User: The target is a MIP18 family-like domain-containing protein from a Nanoarchaeota archaeon. Where does this 90-residue minibinder sit on it?

Target: MADIYGFEREKEEPDMVYEDLPLEKVPEMKSTKETEAPKKDAVKLGAKEIENKIGDTNVIEALKKIKDPEIDMDIWTLGLIYDMEVEGSAVEVTMTFTSPMCPFGPQIVDNVKKGITDLGYEEPKVDVVFDPVWEPSEDVKEMLGV

Starting binder: DEEIEEIRREFREVARAMMNIHQQLFDEKEERLREIEDIEDEEERMERRREILREHFLARQEQTEPHLEKMVELRDRFREVREENRLRRQ

The predicted pose of the binder on its target:
Amino acid sequence: MADIYGFEREKEEPDMVYEDLPLEKVPEMKSTKETEAPKKDAVKLGAKEIENKIGDTNVIEALKKIKDPEIDMDIWTLGLIYDMEVEGSAVEVTMTFTSPMCPFGPQIVDNVKKGITDLGYEEPKVDVVFDPVWEPSEDVKEMLGV
Amino acid sequence: DEEIEEIRREFREVARAMMNIHQQLFDEKEERLREIEDIEDEEERMERRREILREHFLARQEQTEPHLEKMVELRDRFREVREENRLRRQ
Repeated sequence: MADIYGFEREKEEPDMVYEDLPLEKVPEMKSTKETEAPKKDAVKLGAKEIENKIGDTNVIEALKKIKDPEIDMDIWTLGLIYDMEVEGSAVEVTMTFTSPMCPFGPQIVDNVKKGITDLGYEEPKVDVVFDPVWEPSEDVKEMLGV
Repeated sequence: DEEIEEIRREFREVARAMMNIHQQLFDEKEERLREIEDIEDEEERMERRREILREHFLARQEQTEPHLEKMVELRDRFREVREENRLRRQ
């Protein structure tokens, strides 16, 4: 857990590296964000926008095979992928979790990296963000019955 | 400094509580899912699975919400203290 939250790993030898408390990654809860253009402007793209942007569906299909163990639904359908860049063999992924203290976050990130490198790409840069806060889409709500 | 360290201590306590909630609910969900694997009727099994996942999600949202609120409060306090410290250095 320490690699994305700044805390020591609980069940392993500690090799934690953190510099600051991860407070800056906590979701923005104020509703005043519409009054200014944030610099991280549209870091969240919709699924179709990402598909159109990268054009290559191989990475997306790999992501659809990766499940969030708490929800038992793949991370693409859940809307956890906010943005992606593909340039040659280089991939960058901007993603989130369904909760900021998800204990399975490091595992999910590792699965993302493995899924992409198994396709022949370089190890991707994965940026985990919590702004905007994740909310289930209408489709996801229907699947969960909420 | 001293206020920053207190904020970090409180944040670690909240984060630990949230992680424990996540882990406990995950373990309970997995046990419930194992209990229904022997249901032969596929439609009944799928309906029970959906119900288990729904109840898990709702319980997680309910139990973690106050901790998320505290984390936001701590982040806001952290930003205020950091900004105050920056201004004092000017």

Model: Its two helices lie across a site made mostly of loops. Binder H22 and R60 make polar contacts with target E70, T98 and S99, while binder F57 rests against hydrophobic target residues I71, W134, L144 and V146. All structures and effects on binding here are computed predictions, not laboratory measurements.

User: Each variant builds on the incumbent, the best design so far. What do binder mutations M19->L and D27->R do?

Model: The modelled interface improves, and this variant becomes the incumbent. In a shifted pose, binder residue 19 keeps target Y5 and trades M1 and M101 for P103. Position 27 has no lasting contact before or after. Leucine may fit the proline better, but neither mutation is tested alone.

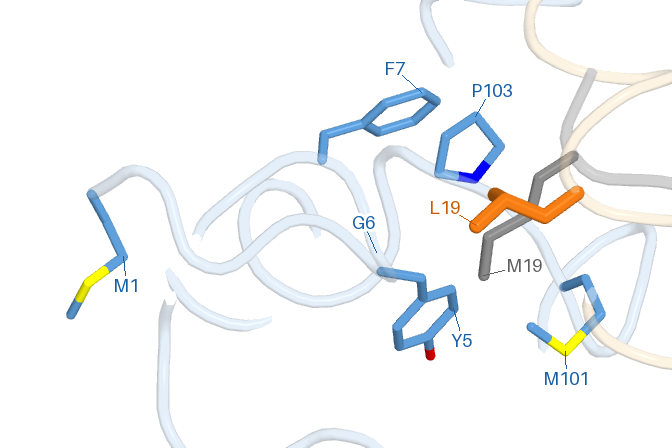
M19->L near target Y5, M101 and P103, with the old side chain gray, the new orange and target residues blue. These views use one predicted model apiece and draw its polar contacts as dashes; the discussion ignores those that don't recur across predictions.

User: What about K29->E, L68->M, R75->E and F78->T?

Model: Together they are predicted to be very damaging. Binder K29's hydrogen bonds to the backbone of target P69 and E70 vanish, as glutamate cannot donate them. The pose shifts, binder M68 adds target V133, and binder residue 75 moves from target L23 to M29. Position 78 stays unengaged.

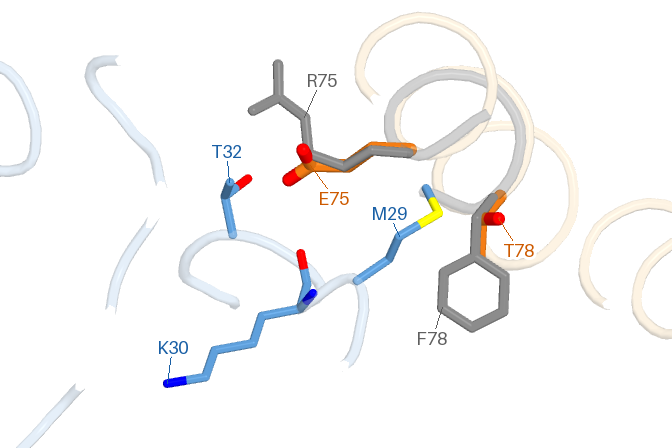
R75->E and F78->T near target M29, K30 and T32, with the old binder overlaid on the new pose.

User: And A15->L, L19->I, L58->P and R60->T?

Model: The modelled interface deteriorates sharply. Threonine gives up binder R60's salt bridge to target E70 and hydrogen bonds to T98, and binder I19 meets target Y18 in a shifted pose. Binder positions 15 and 58 keep their partners, though proline may distort helix 2.

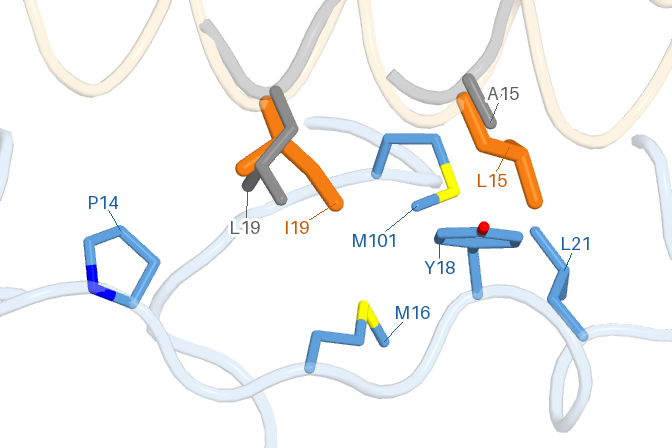
L19->I and A15->L near target Y18 and M101.

User: How do R49->Q and M71->F fare?

Model: They are predicted to be tolerated, without displacing the incumbent. Binder residue 49 loses its salt bridge to target D72, while residue 71 leaves target M101 for P100 and F130 as the pose shifts. Gains and losses may cancel.

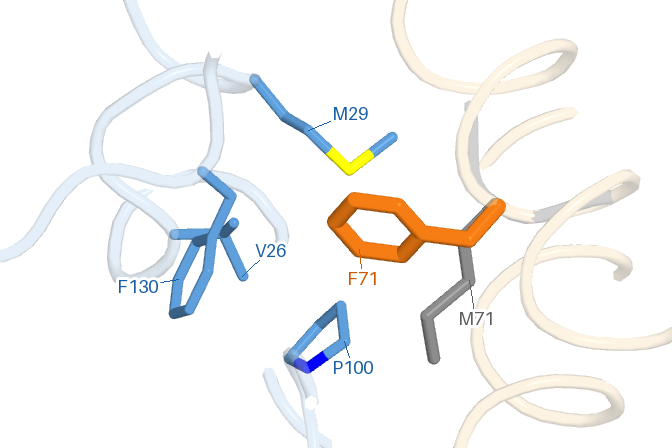
M71->F near target P100 and F130.

User: What follows from K29->H, F57->L, L74->F and F78->Y?

Model: This set is predicted to destabilize the complex greatly. Binder L57 retains only target I71 of phenylalanine's four partners, and binder H29 lacks lysine's backbone hydrogen bonds. Binder F74 grazes target L23 and binder Y78 reaches target L21 and L23, apparently too little compensation.

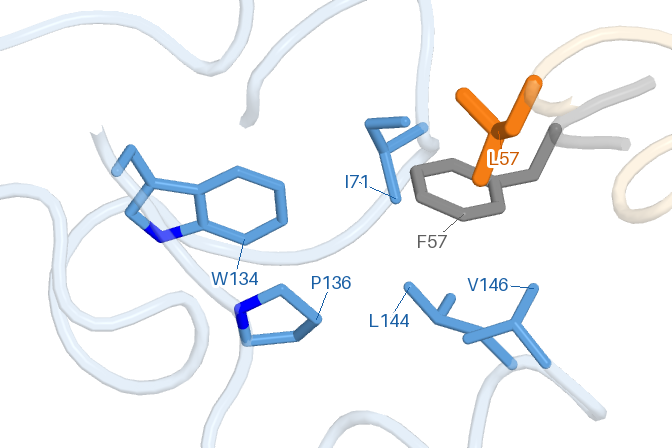
F57->L near target I71, W134, L144 and V146.

User: Consider L19->I, H22->Q, E37->A and H56->S.

Model: They are predicted to be harmful. Binder Q22 still hydrogen-bonds to target S99 but no longer to E70, which the short binder S56 also misses. Binder I19 makes only glancing contacts, and position 37 has no steady partner. A looser hold on target E70 may contribute.

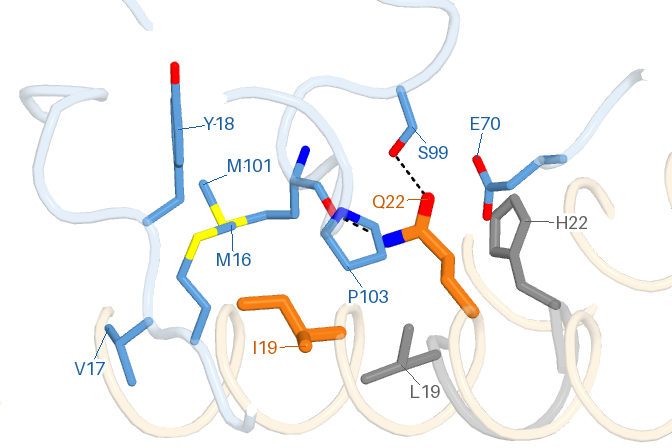
H22->Q and L19->I near target Y18, E70, S99 and P103.

User: What happens with L19->E and R60->L?

Model: The pair is predicted to be highly damaging. Leucine cannot reproduce binder R60's polar bonds to target E70 and T98. Binder E19 loses the packing against target Y5 and P103, where a charge probably fits poorly, and the pose shifts.

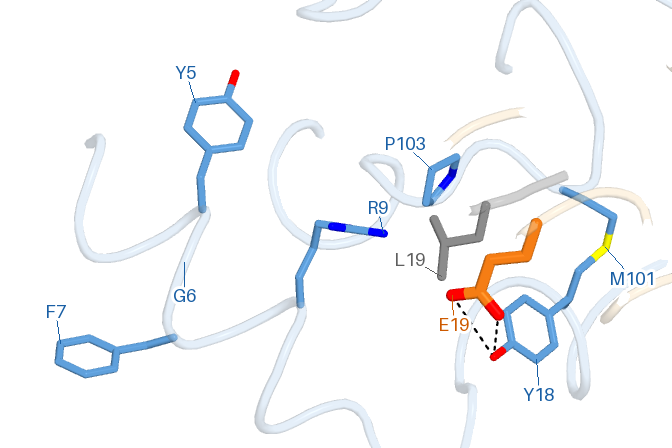
L19->E near target Y5, M101 and P103.

User: And R12->Y, A15->I, Q23->V and K29->H?

Model: Here the modelled interface deteriorates greatly. Binder H29 again lacks the bonds to the backbone of target P69 and E70. Binder Y12 gains target E19, binder I15 stays on target M101, and binder V23 is unengaged. Elsewhere, binder F57 loses target I71, so the cause may be shared.

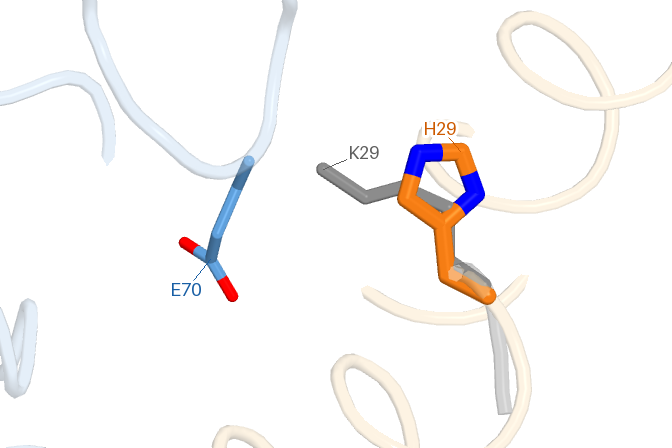
K29->H beside target E70.

User: How about H22->M and L68->F?

Model: They are predicted to destabilize the complex severely. Binder M22 lies against target S99 and P103 without histidine's hydrogen bonds to E70 and S99, suggesting that packing cannot replace them. The pose shifts, and binder F68 still contacts only target P100.

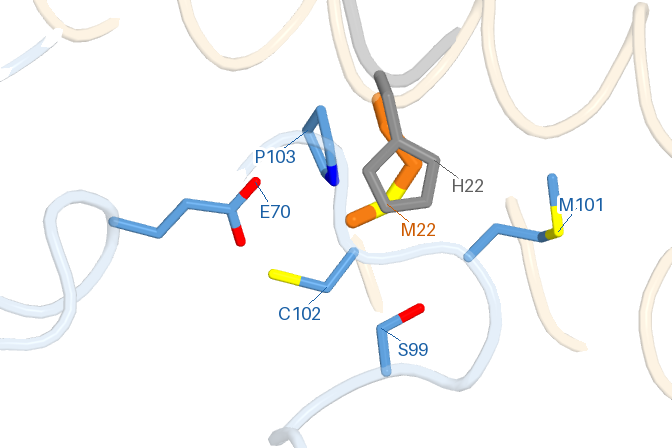
H22->M near target E70, S99 and P103.

User: What do Q23->K, F57->Y, R60->K and R79->K do?

Model: The combination is predicted to be very harmful. Binder K60 keeps the salt bridge to target E70 and one hydrogen bond to T98, but loses the backbone bond and packing there. Binder Y57 loses target I71, binder K23 pairs with target E13, and position 79 loses a marginal contact. Arginine's branched head and phenylalanine's plain ring may both matter.

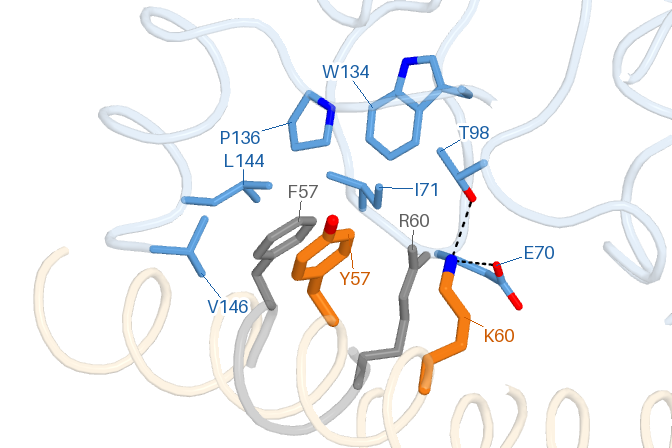
F57->Y and R60->K near target E70, I71, T98 and W134.

User: And L19->M, Q23->F, M71->L and V72->T?

Model: These are predicted to be harmless, and the incumbent stays. Binder M19 and F23 both touch target P103, binder L71 adds target V26, and binder T72 hydrogen-bonds to the backbone of target P27 and M29. The contacts do not explain why no advantage follows.

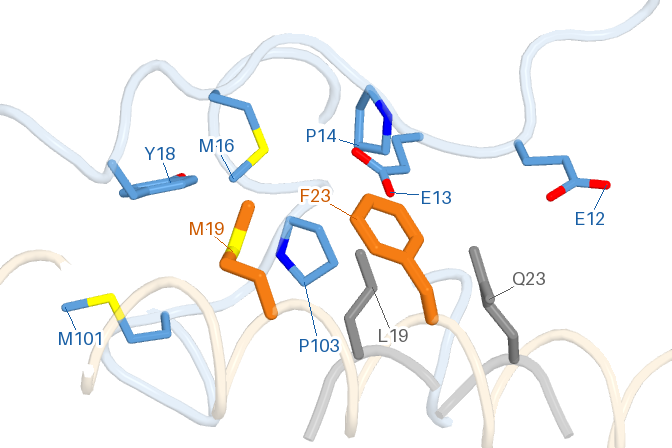
L19->M and Q23->F near target E13, P14, Y18 and P103.

User: What about M18->Q and L53->K?

Model: The modelled interface deteriorates steeply. Binder Q18 adds a hydrogen bond to target S99, and binder K53 forms a salt bridge with target D72. However, binder R49 loses its own bridge to that aspartate, and binder K29 its bond to target P69. The lysine may merely compete with R49, while burying glutamine may be costly.

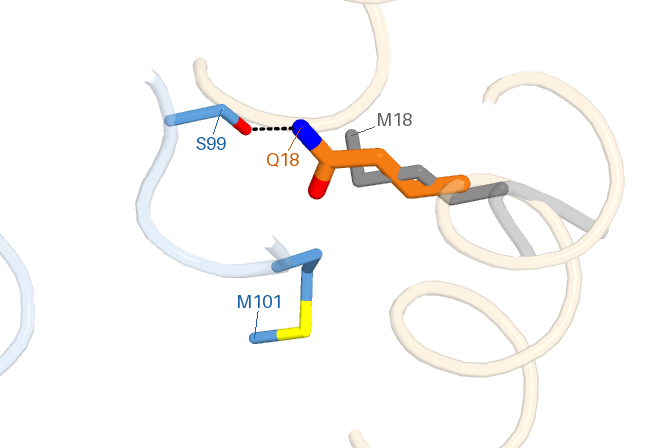
M18->Q near target S99 and M101.

User: How do F11->Y, Q23->M, E65->R and L68->W fare?

Model: They are predicted to be advantageous, and all four enter the new incumbent. Where leucine touches only target P100, binder W68 also spans target P27, E28, M29 and V133, hydrogen-bonding to the P27 backbone. Binder Y11 bonds to the backbone of target L21. Two previously unengaged binder positions join in, M23 against target P103 and F104, and R65 against target M29. Aromatics that donate hydrogen bonds plausibly suit these loops, though no single mutation can be credited.

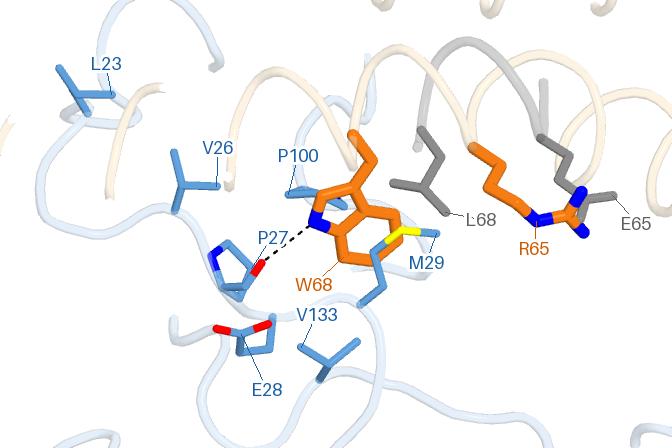
L68->W and E65->R near target P27, M29, P100 and V133.

User: What follows from H22->G and R50->M?

Model: This variant is predicted to destabilize the complex. Glycine removes binder H22's hydrogen bonds to target E70 and S99 and may loosen helix 1. Binder M50 cannot keep arginine's bond to the backbone of target E142.

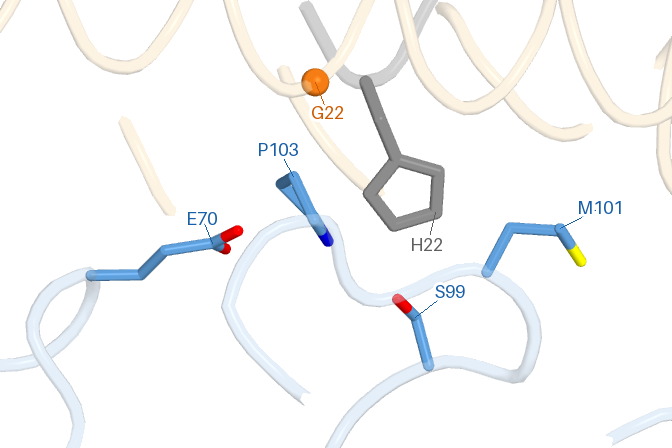
H22->G near target E70, S99, M101 and P103.

User: And V72->I with R75->K?

Model: The modelled interface is essentially unchanged, so the incumbent remains. Binder I72 touches target E28 as valine does. Binder K75 loses some packing but preserves the salt bridge to target E28 and the backbone bond to V26, which may be enough.

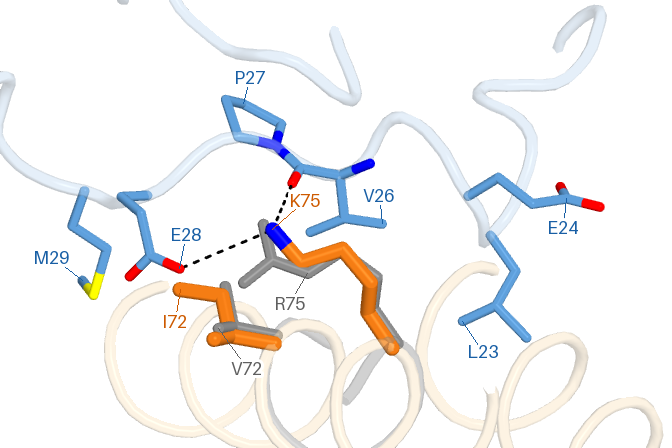
R75->K and V72->I near target V26 and E28.

User: What do E69->Y and R79->W do?

Model: They are predicted to be severely damaging. The binder adopts a different pose, with its residue 69 leaving target M29 for V133 and E135. Binder residue 79 trades a backbone bond with target E24 for packing against E36, A37 and P38. The bulky rings may favor a poorer placement.

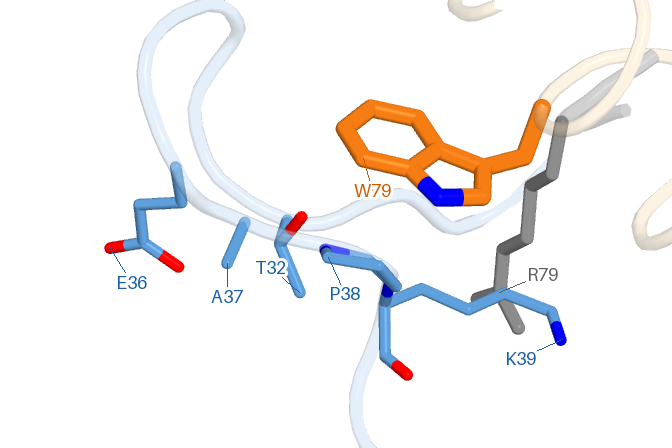
R79->W near target E36, A37 and P38, with the old binder overlaid on the new pose.

User: Which design comes out best overall?

Model: The one carrying F11->Y, M19->L, Q23->M, D27->R, E65->R and L68->W. Its modelled interface improves greatly on the start and is predicted with confidence.

Final binder: DEEIEEIRREYREVARAMLNIHMQLFREKEERLREIEDIEDEEERMERRREILREHFLARQEQTRPHWEKMVELRDRFREVREENRLRRQ

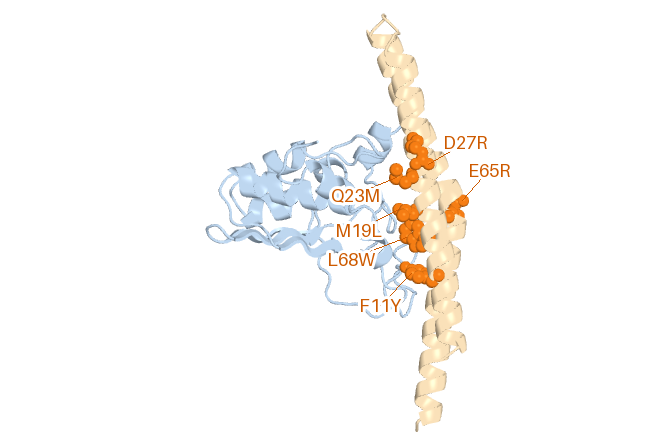
The final complex, with the target pale blue, the binder pale orange and mutated side chains as orange spheres.

User: What does this target want from a binder?

Model: The predictions favor hydrogen-bond donors around target E70, T98 and S99: histidine at binder position 22, lysine at 29 and arginine at 60. They also favor phenylalanine at binder position 57 for the patch around target W134, and nonpolar side chains at binder positions 18, 19 and 23 over target M101, P103 and F104. Along the target loop from L21 to M29, they favor binder Y11 and W68, with a positive charge at 75.

Because the mutations come in groups, these preferences are inferences. Still, every variant replacing binder H22, K29, F57 or R60 is predicted to be harmful, so those are best left alone. The predictions also discourage glutamate at binder position 19 or 75, paired bulky aromatics at 69 and 79, and new contacts that displace existing polar ones.